# Designing a minibinder against an adenine-specific DNA methyltransferase

The target is a site-specific DNA methyltransferase, an enzyme that methylates adenine in DNA, and the sequence used here may be just one domain of it. The site is a mostly helical surface with a few adjoining loops, where aliphatic and aromatic side chains lie among polar and charged ones.

Target sequence: MGAGSVFLNTDFSRYILADINNDLISLYNIVKLRTEEYVAEARKLFTPENNHPDVYYQFRTEFNQSQDPFRRALLFLYLNRHGYNGLCRYNLRGEFNVPFWSL

Starting binder, a helical protein of 90 residues: NEEEKEEFRRLLRRALLIAIRMRKFARKMIKIISKGIKDKSDYSIAREIKDMMRRIIRQFFEEMLKMAKSFGEKEIREEIKELMEEDEED

Here is the predicted structure of the unmutated complex.
């Protein structure tokens, strides 16, 4: 079939409509239900030592492998802060795939 | 052809609804954290969330605008632009 099928396979439909939406809903629920804990733990991630490519890629790997919503919500904020150009992007397997941004 | 355009309109309007909901989520998260903060040093996390959500929502609208242009959907294109301008003012 024509353009409708091709459209549904675009990067937009694969990562904007599904993976980003799911991770944002999860972040919202964590912030709502575990507010003080989330803020306290998130502050620990934003240190000068953690603004480094080795830490970034270890955290990206952990994010993509973790099944703990609280840990994923913490790393989601970190990765979006330190990822290239502030992008929120996933591959076809639903893995966050943005490289480190040294600015 | 008209069927494909209507399917595209439905998908694009669903995406717009998601983007509007994301804006509401962002505002709610900032409000929740701001009311729970006991130490001004905790405001940095609220700011990080605010900045992140603005980038993600802008990315979302920019992709929708690109798709609306490629399908020649002038009415939806103008709606997206209006919503994008509202975010920049806030």
């Amino acid at each position: 079939m024509g353009a409708g099928s091709v459209f549904l396979n675009t990067d937009f439909s694969r990562y904007i409509l599904a993976d980003i939406n799911n991770d944002l809903i999860s972040l919202y629920n964590i912030v709502k239900l575990r507010t003080e804990e989330y803020v306290a733990e998130a502050r620990k991630l934003f240190t000068p030592e953690n603004n480094h490519p080795d830490v970034y890629y270890q955290f990206r790997t952990e994010f993509n492998q973790s099944q703990d919503p609280f840990r994923r919500a913490l790393l989601f904020l970190y990765l979006n802060r330190h990822g290239y150009n502030g992008l929120c992007r996933y591959n076809l397997r639903g893995e966050f795939n943005v490289p480190f941004w040294s600015l | 052809n008209e069927e494909e355009k209507e399917e595209f309109r439905r998908l694009l309007r669903r995406a717009l609804l998601i983007a509007i909901r994301m804006r509401k989520f962002a505002r709610k998260m900032i409000k929740i954290i701001s009311k729970g903060i006991k130490d001004k040093s905790d405001y940095s996390i609220a700011r990080e969330i605010k900045d992140m959500m603005r980038r993600i929502i802008r990315q979302f609208f920019e992709e929708m605008l690109k798709m609306a242009k490629s399908f020649g959907e002038k009415e939806i294109r103008e709606e997206i632009k209006e919503l994008m301008e509202e975010d920049e003012e806030d």

All structures and binding effects here come from computer modelling, not measurement. Every mutation is in the binder, and each design is compared with the baseline, the best design up to that point.

## The two binding helices and their connecting loop

Design 1 combines p.Ile33Val, p.Ile45Glu and p.Phe60Val. In the starting binder, Ile33 touches target Val31 and Val39, Ile45 sits among target Val39, Ala42, Arg43 and Phe46, and Phe60 meets target Leu17. Predicted binding is much weaker, and no reliable bound arrangement emerges. Putting a carboxylate into the largely nonpolar patch around position 45 is a plausible cause, though the two smaller side chains may contribute.

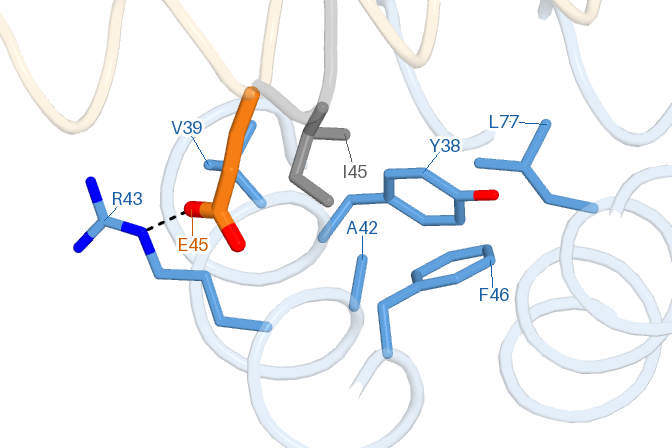
The p.Ile45Glu mutation near target Val39, Ala42, Arg43 and Phe46, with the old side chain in gray, the new one in orange and target residues in blue. Throughout, dashed lines are the polar contacts of just the one model drawn; some don't hold up in repeat predictions, and the text doesn't count them.

Design 2 carries p.Phe8Leu, p.Ile33Leu, p.Met52Arg and p.Phe60Tyr. Besides the contacts above, these involve Phe8 on target Phe7 and Met52 on target Phe76, Leu77 and Asn80. Predicted affinity is lower. The binder shifts: Leu8 loses contact, Leu33 moves to target Thr35, and Tyr60 reaches target Ile20 and Asn21. Arg52 lies against target Leu77 and Arg81, so lost nonpolar packing and neighboring positive charges may both hurt.

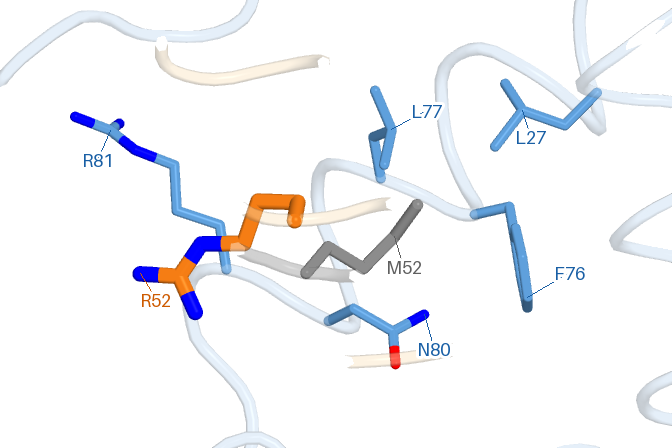
The p.Met52Arg mutation with target Phe76, Leu77, Asn80 and Arg81.

Design 3 tries p.Leu11Ala, p.Ala15Leu and p.Ile33Leu. Leu11 rests on target Phe7, Ala15 grazes target Leu17, and Ile33 spans target Val31 and Val39. There is little change in predicted binding. Leu15 gains packing on target Leu17, while Ala11 loses contact and Leu33 keeps only target Val31, so gains and losses may cancel.

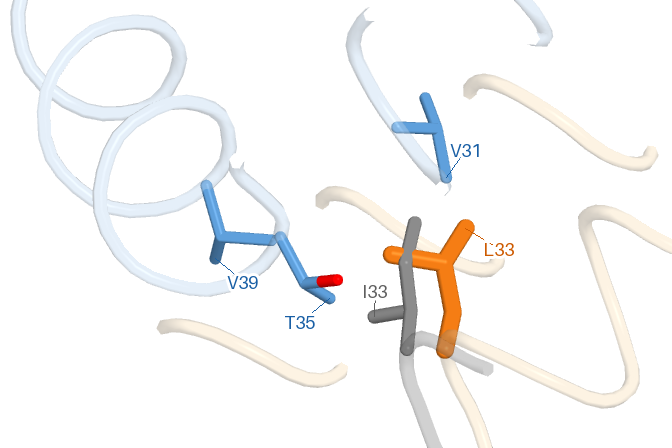
The p.Ile33Leu mutation with target Val31, Thr35 and Val39.

Design 4 brings together p.Glu7Arg, p.Phe25Leu and p.Gly36Arg. Glu7 has no stable partner, Phe25 lies on target Ile25 and Tyr28, and Gly36 just brushes target Glu36. Predicted affinity is higher, and this becomes the baseline. Leu25 keeps the same partners and Arg7 stays off the interface. Arg36 hydrogen-bonds to target Thr35 and the backbone of target Lys32, while binder Ile37 picks up nearby packing. Better contact at the end of the first helix is a reasonable explanation, although no mutation is tested alone.

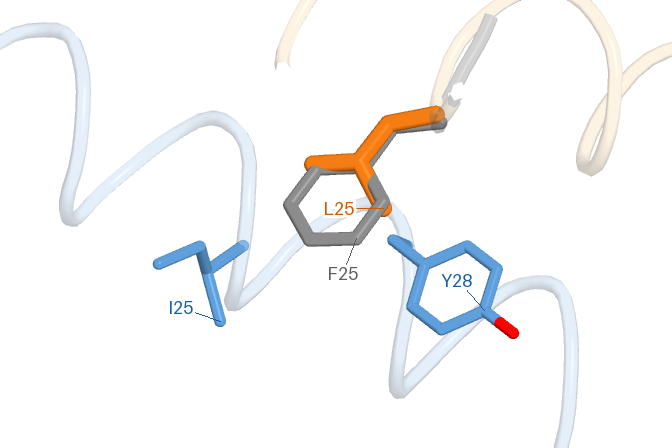
The p.Phe25Leu mutation with target Ile25 and Tyr28.

Design 5 consists of p.Ile33Leu, p.Ser41Ala and p.Arg77Ala. Ile33 starts out against target Val31 and Val39, Ser41 hydrogen-bonds to target Arg43, and Arg77, in the third helix, makes no lasting contact. Predicted binding is stronger, so all three are carried forward. Leu33 touches target Val31, Ala41 packs against target Arg43, and binder Ile49 gains target Tyr38. The contacts offer no clear explanation, though alanine's preference for helices might help.

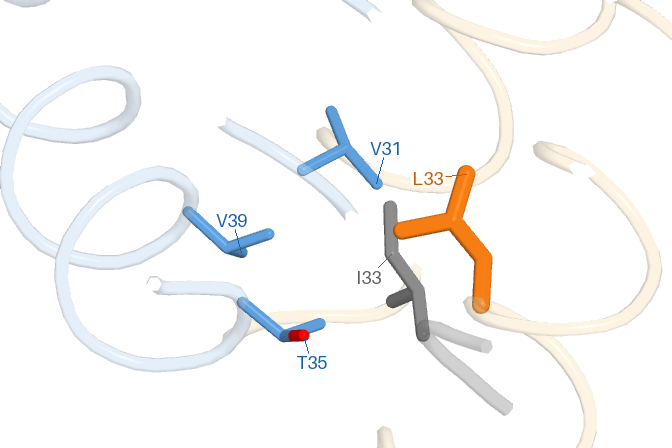
The p.Ile33Leu mutation beside target Val31, Thr35 and Val39.

## The central face and its rim

Design 6 introduces p.Ile32Arg, p.Ile49Ala and p.Ile56Arg. Ile32 leans on target Lys32, Ile49 on target Tyr38 and Leu77, and Ile56 on target Leu24, Phe76 and Cys88. The result is far lower predicted affinity. Both arginines find hydrogen bonds: Arg32 with target Lys32 and Thr35, and Arg56 with target Asn80 and Gly86. But Arg56 gives up target Leu24 and Phe76, and Ala49 hardly reaches the surface. The new bonds probably cannot repay the lost hydrophobic packing.

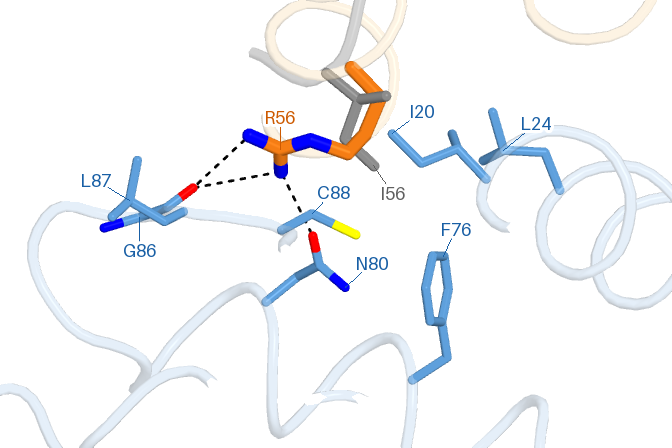
The p.Ile56Arg mutation with target Leu24, Phe76, Asn80, Gly86 and Cys88.

Design 7 has p.Leu11Gln, p.Ile32Gln, p.Asp42Tyr and p.Arg55Glu. Leu11 skims target Ser13, Ile32 touches target Lys32, Asp42 forms a salt bridge with target Arg43, and Arg55 hydrogen-bonds to the backbone of target Asn80. Predicted affinity holds about steady. Gln11 meets target Thr10, Tyr42 packs on target Val39, Ala40 and Arg43, and Glu55 makes only faint contact. Gln32 takes over the hydrogen bonds that binder Arg36 had made, suggesting an exchange with no net benefit.

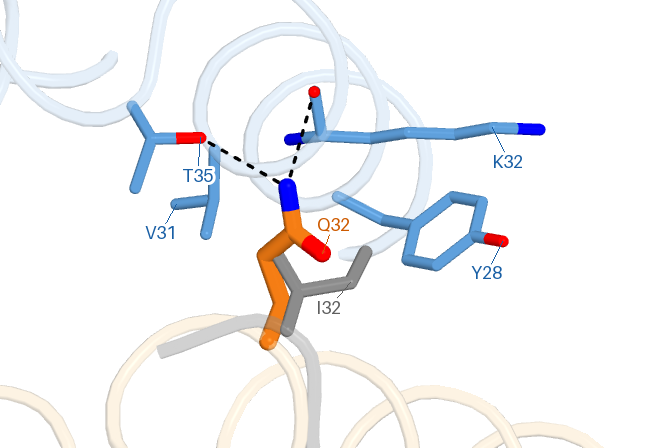
The p.Ile32Gln mutation with target Val31, Lys32 and Thr35.

Design 8 makes p.Lys28Gly, p.Ile37Val, p.Met67Gln and p.Phe71Gly. Lys28 contacts target Tyr28 and Ile37 target Val39, while Met67 and Phe71 meet the target's N-terminal stretch from Ser5 to Phe12. Predicted binding is essentially unchanged. Gly28 and Val37 keep only slight contact, Gln67 retains target Leu8, and Gly71 has no partner. These peripheral contacts seem to contribute little.

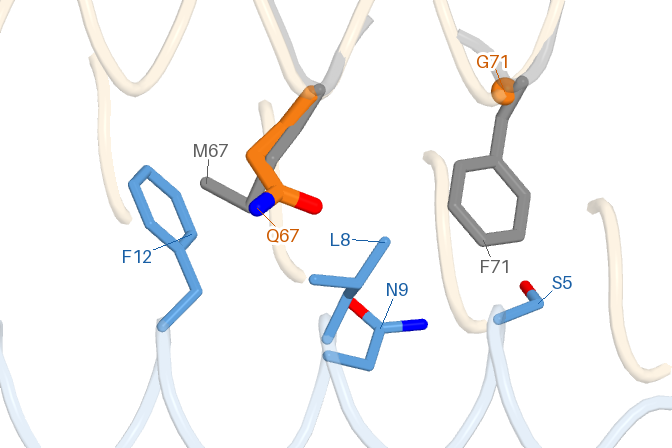
The p.Met67Gln and p.Phe71Gly mutations with target Ser5, Leu8, Asn9 and Phe12.

Design 9 tests p.Ile37Leu, p.Glu48Met and p.Glu63Lys. Ile37 touches target Val39, Glu48 packs on target Phe46 and pairs with target Arg81, and Glu63 lies on target Phe12. Again, predicted affinity is about the same. Leu37 and Lys63 keep their partners, and Met48 retains target Phe46 without the salt bridge. That ion pair looks dispensable, as solvent-exposed ones often are.

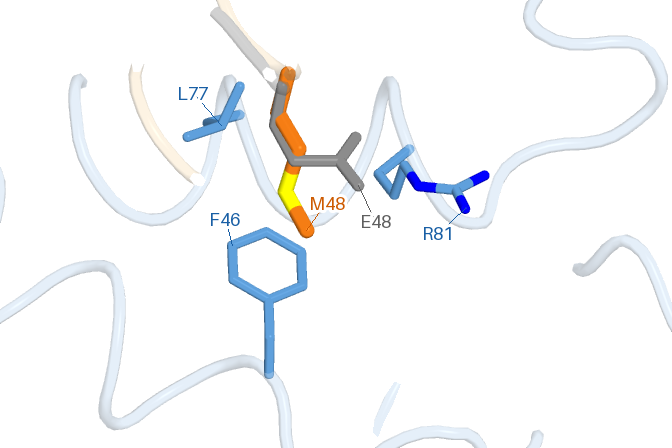
The p.Glu48Met mutation with target Phe46, Leu77 and Arg81.

Design 10 combines p.Leu25Ile, p.Ile37Phe, p.Met53Ala and p.Met67Phe. Leu25 sits on target Ile25 and Tyr28, Ile37 on target Val39, Met53 on target Leu24, and Met67 on target Leu8, Asn9 and Phe12. Predicted binding comes out weaker. Ile25 keeps its partners, Phe37 adds target Thr35 and Glu36, and Phe67 retains only target Phe12. Both Ala53 and binder Ile56 lose target Leu24, so uncovering that leucine may be the cost.

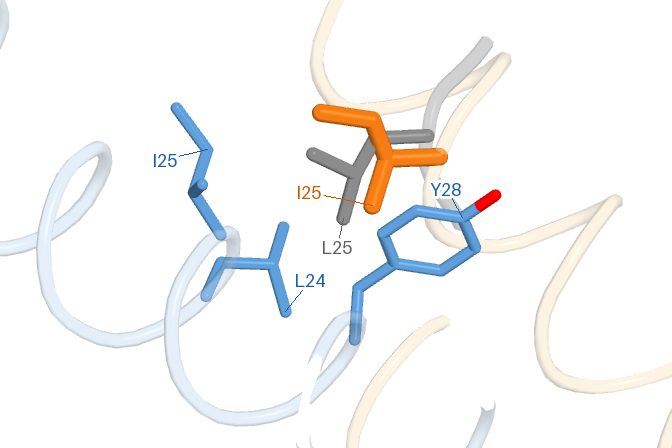
The p.Leu25Ile mutation with target Leu24, Ile25 and Tyr28.

In design 11, the mutations are p.Leu33Phe, p.Ile49Tyr, p.Arg55Ser and p.Phe60Tyr. Leu33 contacts target Val31, Ile49 target Tyr38 and Leu77, Arg55 the backbone of target Asn80, and Phe60 target Ile20. This set has lower predicted affinity. Phe33 adds target Val39, Ser55 bonds to the backbone of target Gly86, and Tyr60 stays on target Ile20. Tyr49 trades its partners for target Leu27. The tyrosine hydroxyls may be awkward in these largely nonpolar surroundings.

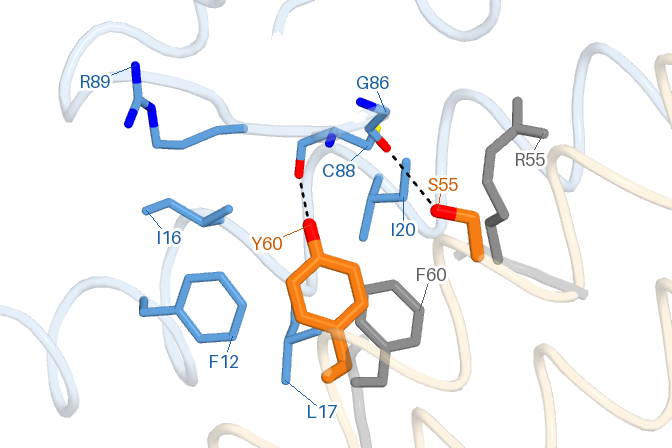
The p.Phe60Tyr and p.Arg55Ser mutations with target Leu17, Ile20, Gly86 and Cys88.

Design 12 uses p.Ala41Leu, p.Asp42Gly and p.Ile49Phe. Ala41 touches target Arg43, Asp42 pairs with that arginine, and Ile49 meets target Tyr38 and Leu77. Predicted binding stays level. Leu41 remains on target Arg43, Gly42 loses the salt bridge, and Phe49 keeps both partners while adding target Leu27 and Val31. A ring apparently fits at 49, so size alone is unlikely to explain design 11.

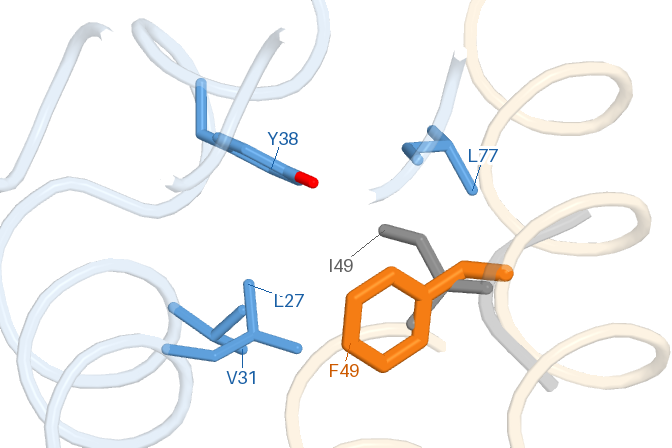
The p.Ile49Phe mutation with target Leu27, Val31, Tyr38 and Leu77.

Design 13 contains p.Ile32Ser, p.Arg36Gln and p.Arg55His. Ile32 packs against target Lys32, Arg36 hydrogen-bonds to target Lys32 and Thr35, and Arg55 to the backbone of target Asn80. Here predicted affinity is lower. Gln36 preserves the hydrogen bonds and His55 switches to the backbones of target Asn85 and Gly86, but Ser32 scarcely reaches target Lys32. Position 32 may need a longer side chain, whether isoleucine or glutamine, though length is not enough in design 6.

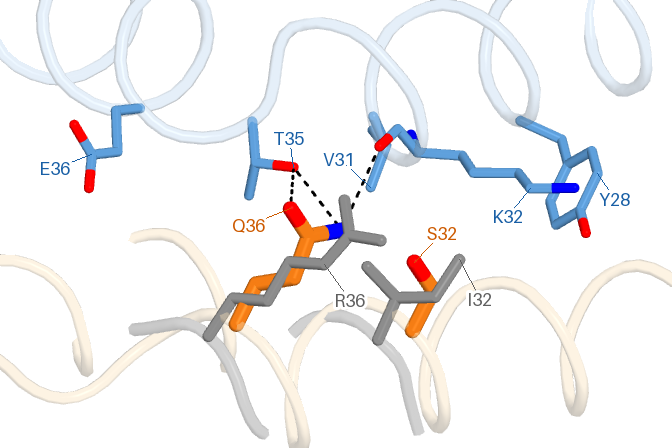
The p.Arg36Gln and p.Ile32Ser mutations with target Lys32, Thr35 and Glu36.

## Along the second helix and the neighboring first helix

Design 14 applies p.Ile45Phe, p.Glu63Phe and p.Met64Val. Ile45 occupies the patch formed by target Val39, Ala42, Arg43 and Phe46, while Glu63 and Met64 both touch target Phe12. Weaker binding is predicted. Phe45 exchanges target Val39 for Leu77, and binder Glu48 and Ile49 lose contacts nearby, suggesting that the ring crowds its neighbors. Phe63 and Val64 also let go of target Phe12.

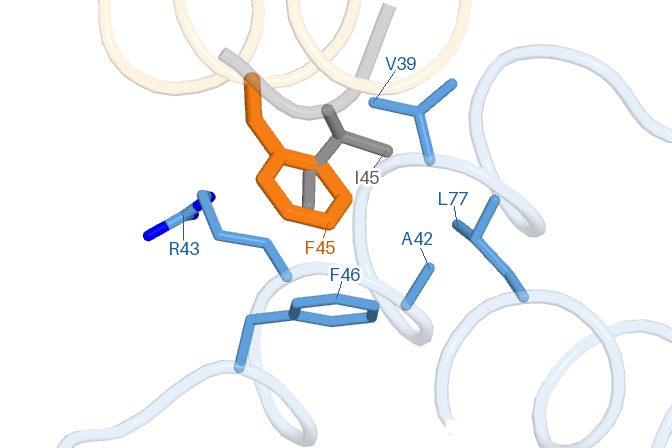
The p.Ile45Phe mutation with target Val39, Ala42, Arg43, Phe46 and Leu77.

Design 15 groups p.Ala15Leu, p.Ile49Thr, p.Met53Leu and p.Phe60Ile. Ala15 grazes target Leu17, Ile49 contacts target Tyr38 and Leu77, Met53 target Leu24, and Phe60 target Ile20. Predicted binding is stronger, making this the new baseline. Leu15 packs on target Ser13 and Leu17, Thr49 hydrogen-bonds to target Tyr38, and Ile60 covers target Leu17 and Ile20. Leu53 makes only light contact with target Leu24 and Leu27. The well-placed hydroxyl and closer aliphatic packing may both help, but their effects cannot be separated.

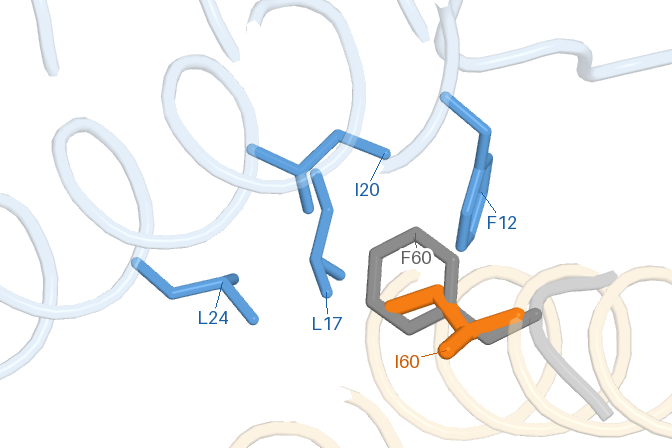
The p.Phe60Ile mutation with target Phe12, Leu17, Ile20 and Leu24.

Design 16 carries p.Leu25Lys, p.Lys28Tyr, p.Ile45Gln and p.Arg55Lys. Leu25 lies on target Leu24, Ile25 and Tyr28, and Lys28 on that same tyrosine. Ile45 fills its patch, now including target Leu77, and Arg55 bonds to the backbones of target Asn80 and Gly86. Predicted affinity is much lower, with no dependable binding geometry from which to read contacts. Polar side chains at the hydrophobic positions 25 and 45 are the likeliest reason, echoing design 1.

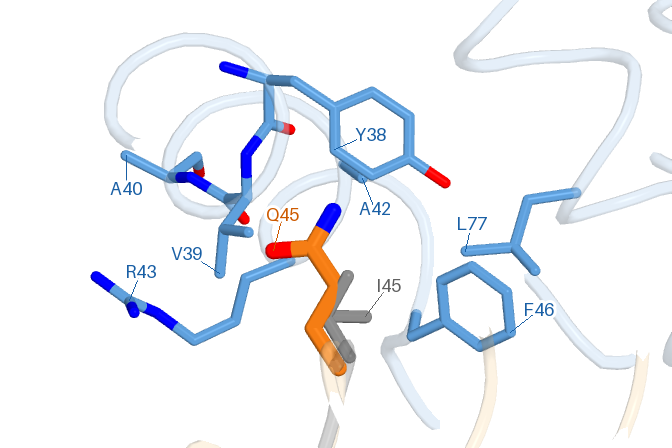
The p.Ile45Gln variant laid onto the baseline's pose, with target Val39, Ala42, Arg43, Phe46 and Leu77.

Design 17 has p.Asn1Gly, p.Asp42Leu and p.Glu82Ala. Asn1 and Glu82 have no steady partners, while Asp42 touches target Val39 and pairs with target Arg43. The mutations leave predicted binding much as it was. Gly1 and Ala82 stay clear of the target, and Leu42 packs on target Val39 and Ala40. As in designs 7 and 12, the salt bridge appears optional.

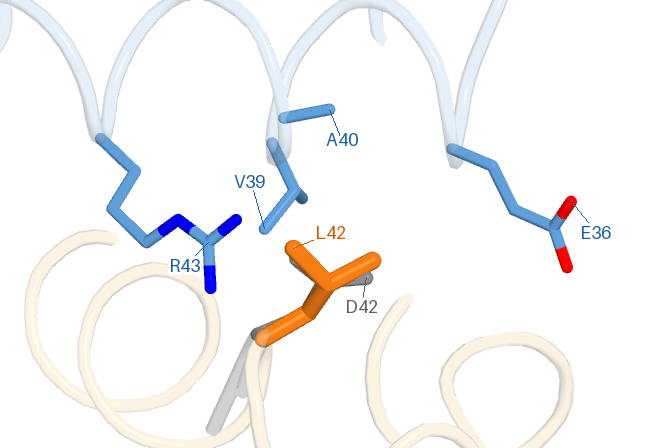
The p.Asp42Leu mutation with target Val39, Ala40 and Arg43.

Design 18 introduces p.Leu11Ser, p.Leu15Ala, p.Met67Glu and p.Phe71Asn. Leu11 skims target Ser13, Leu15 packs on target Ser13 and Leu17, Met67 brushes target Asn9 and Phe12, and Phe71 meets target Phe7 and Asn9. Predicted affinity barely moves. Ser11 bonds to the backbone of target Leu8 and Glu67 finds target Phe7, while Ala15 and Asn71 make little or no contact. This end seems adaptable, and Leu15 is probably not the main source of design 15's gain.

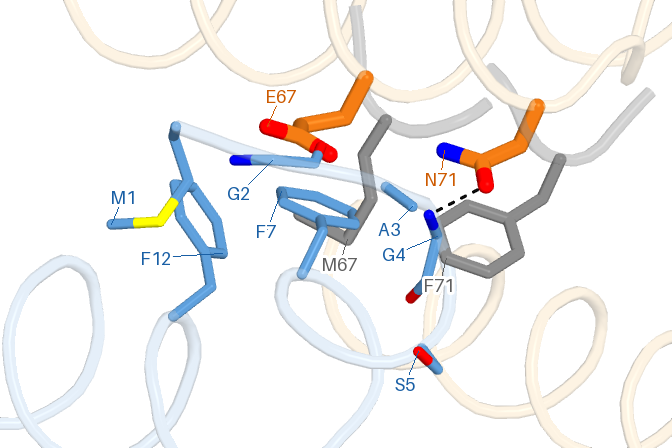
The p.Met67Glu and p.Phe71Asn mutations with target Ser5, Phe7 and Phe12.

## The interface as a whole

Design 15 is the best overall, carrying the mutations of designs 4, 5 and 15. Its interface is modelled with confidence, and its predicted binding is far stronger than the starting binder's.

Its sequence: NEEEKERFRRLLRRLLLIAIRMRKLARKMIKILSKRIKDKADYSIARETKDMLRRIIRQIFEEMLKMAKSFGEKEIAEEIKELMEEDEED

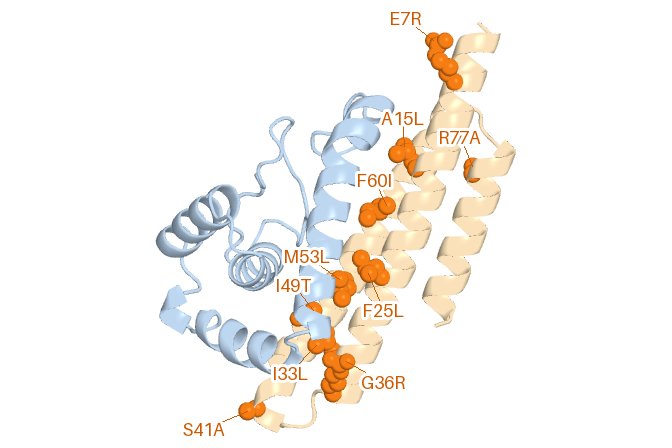
The whole final complex, with the target in pale blue, the binder in pale orange and side chains that differ from the start as orange spheres.

Since mutations always come in groups, preferences at single positions are inferences. The predictions favor a continuous hydrophobic face. On the binder's first helix, Met22, Leu25, Met29 and Leu33 cover the target from Leu17 to Val31. On the second, Ile45 fits among target Val39, Ala42 and Phe46, Met52 and Ile56 meet target Phe76 and its neighbors, and Ile60 covers target Leu17 and Ile20.

The favored polar groups have specific partners: binder Thr49 with target Tyr38, binder Arg36 with target Thr35 and the Lys32 backbone, and binder Arg55 and Gln59 with the target backbone from Asn80 to Cys88. The salt bridges from binder positions 42 and 48 look optional, and positions 11, 67 and 71 accept varied side chains.

The predictions disfavor charged or polar replacements at binder positions 25, 45, 52 and 56, a bulky ring at 45, tyrosine at 49 or 60, and very small side chains at 32, 49 or 53. Above all, they favor keeping the central face covered with well-fitting aliphatic side chains.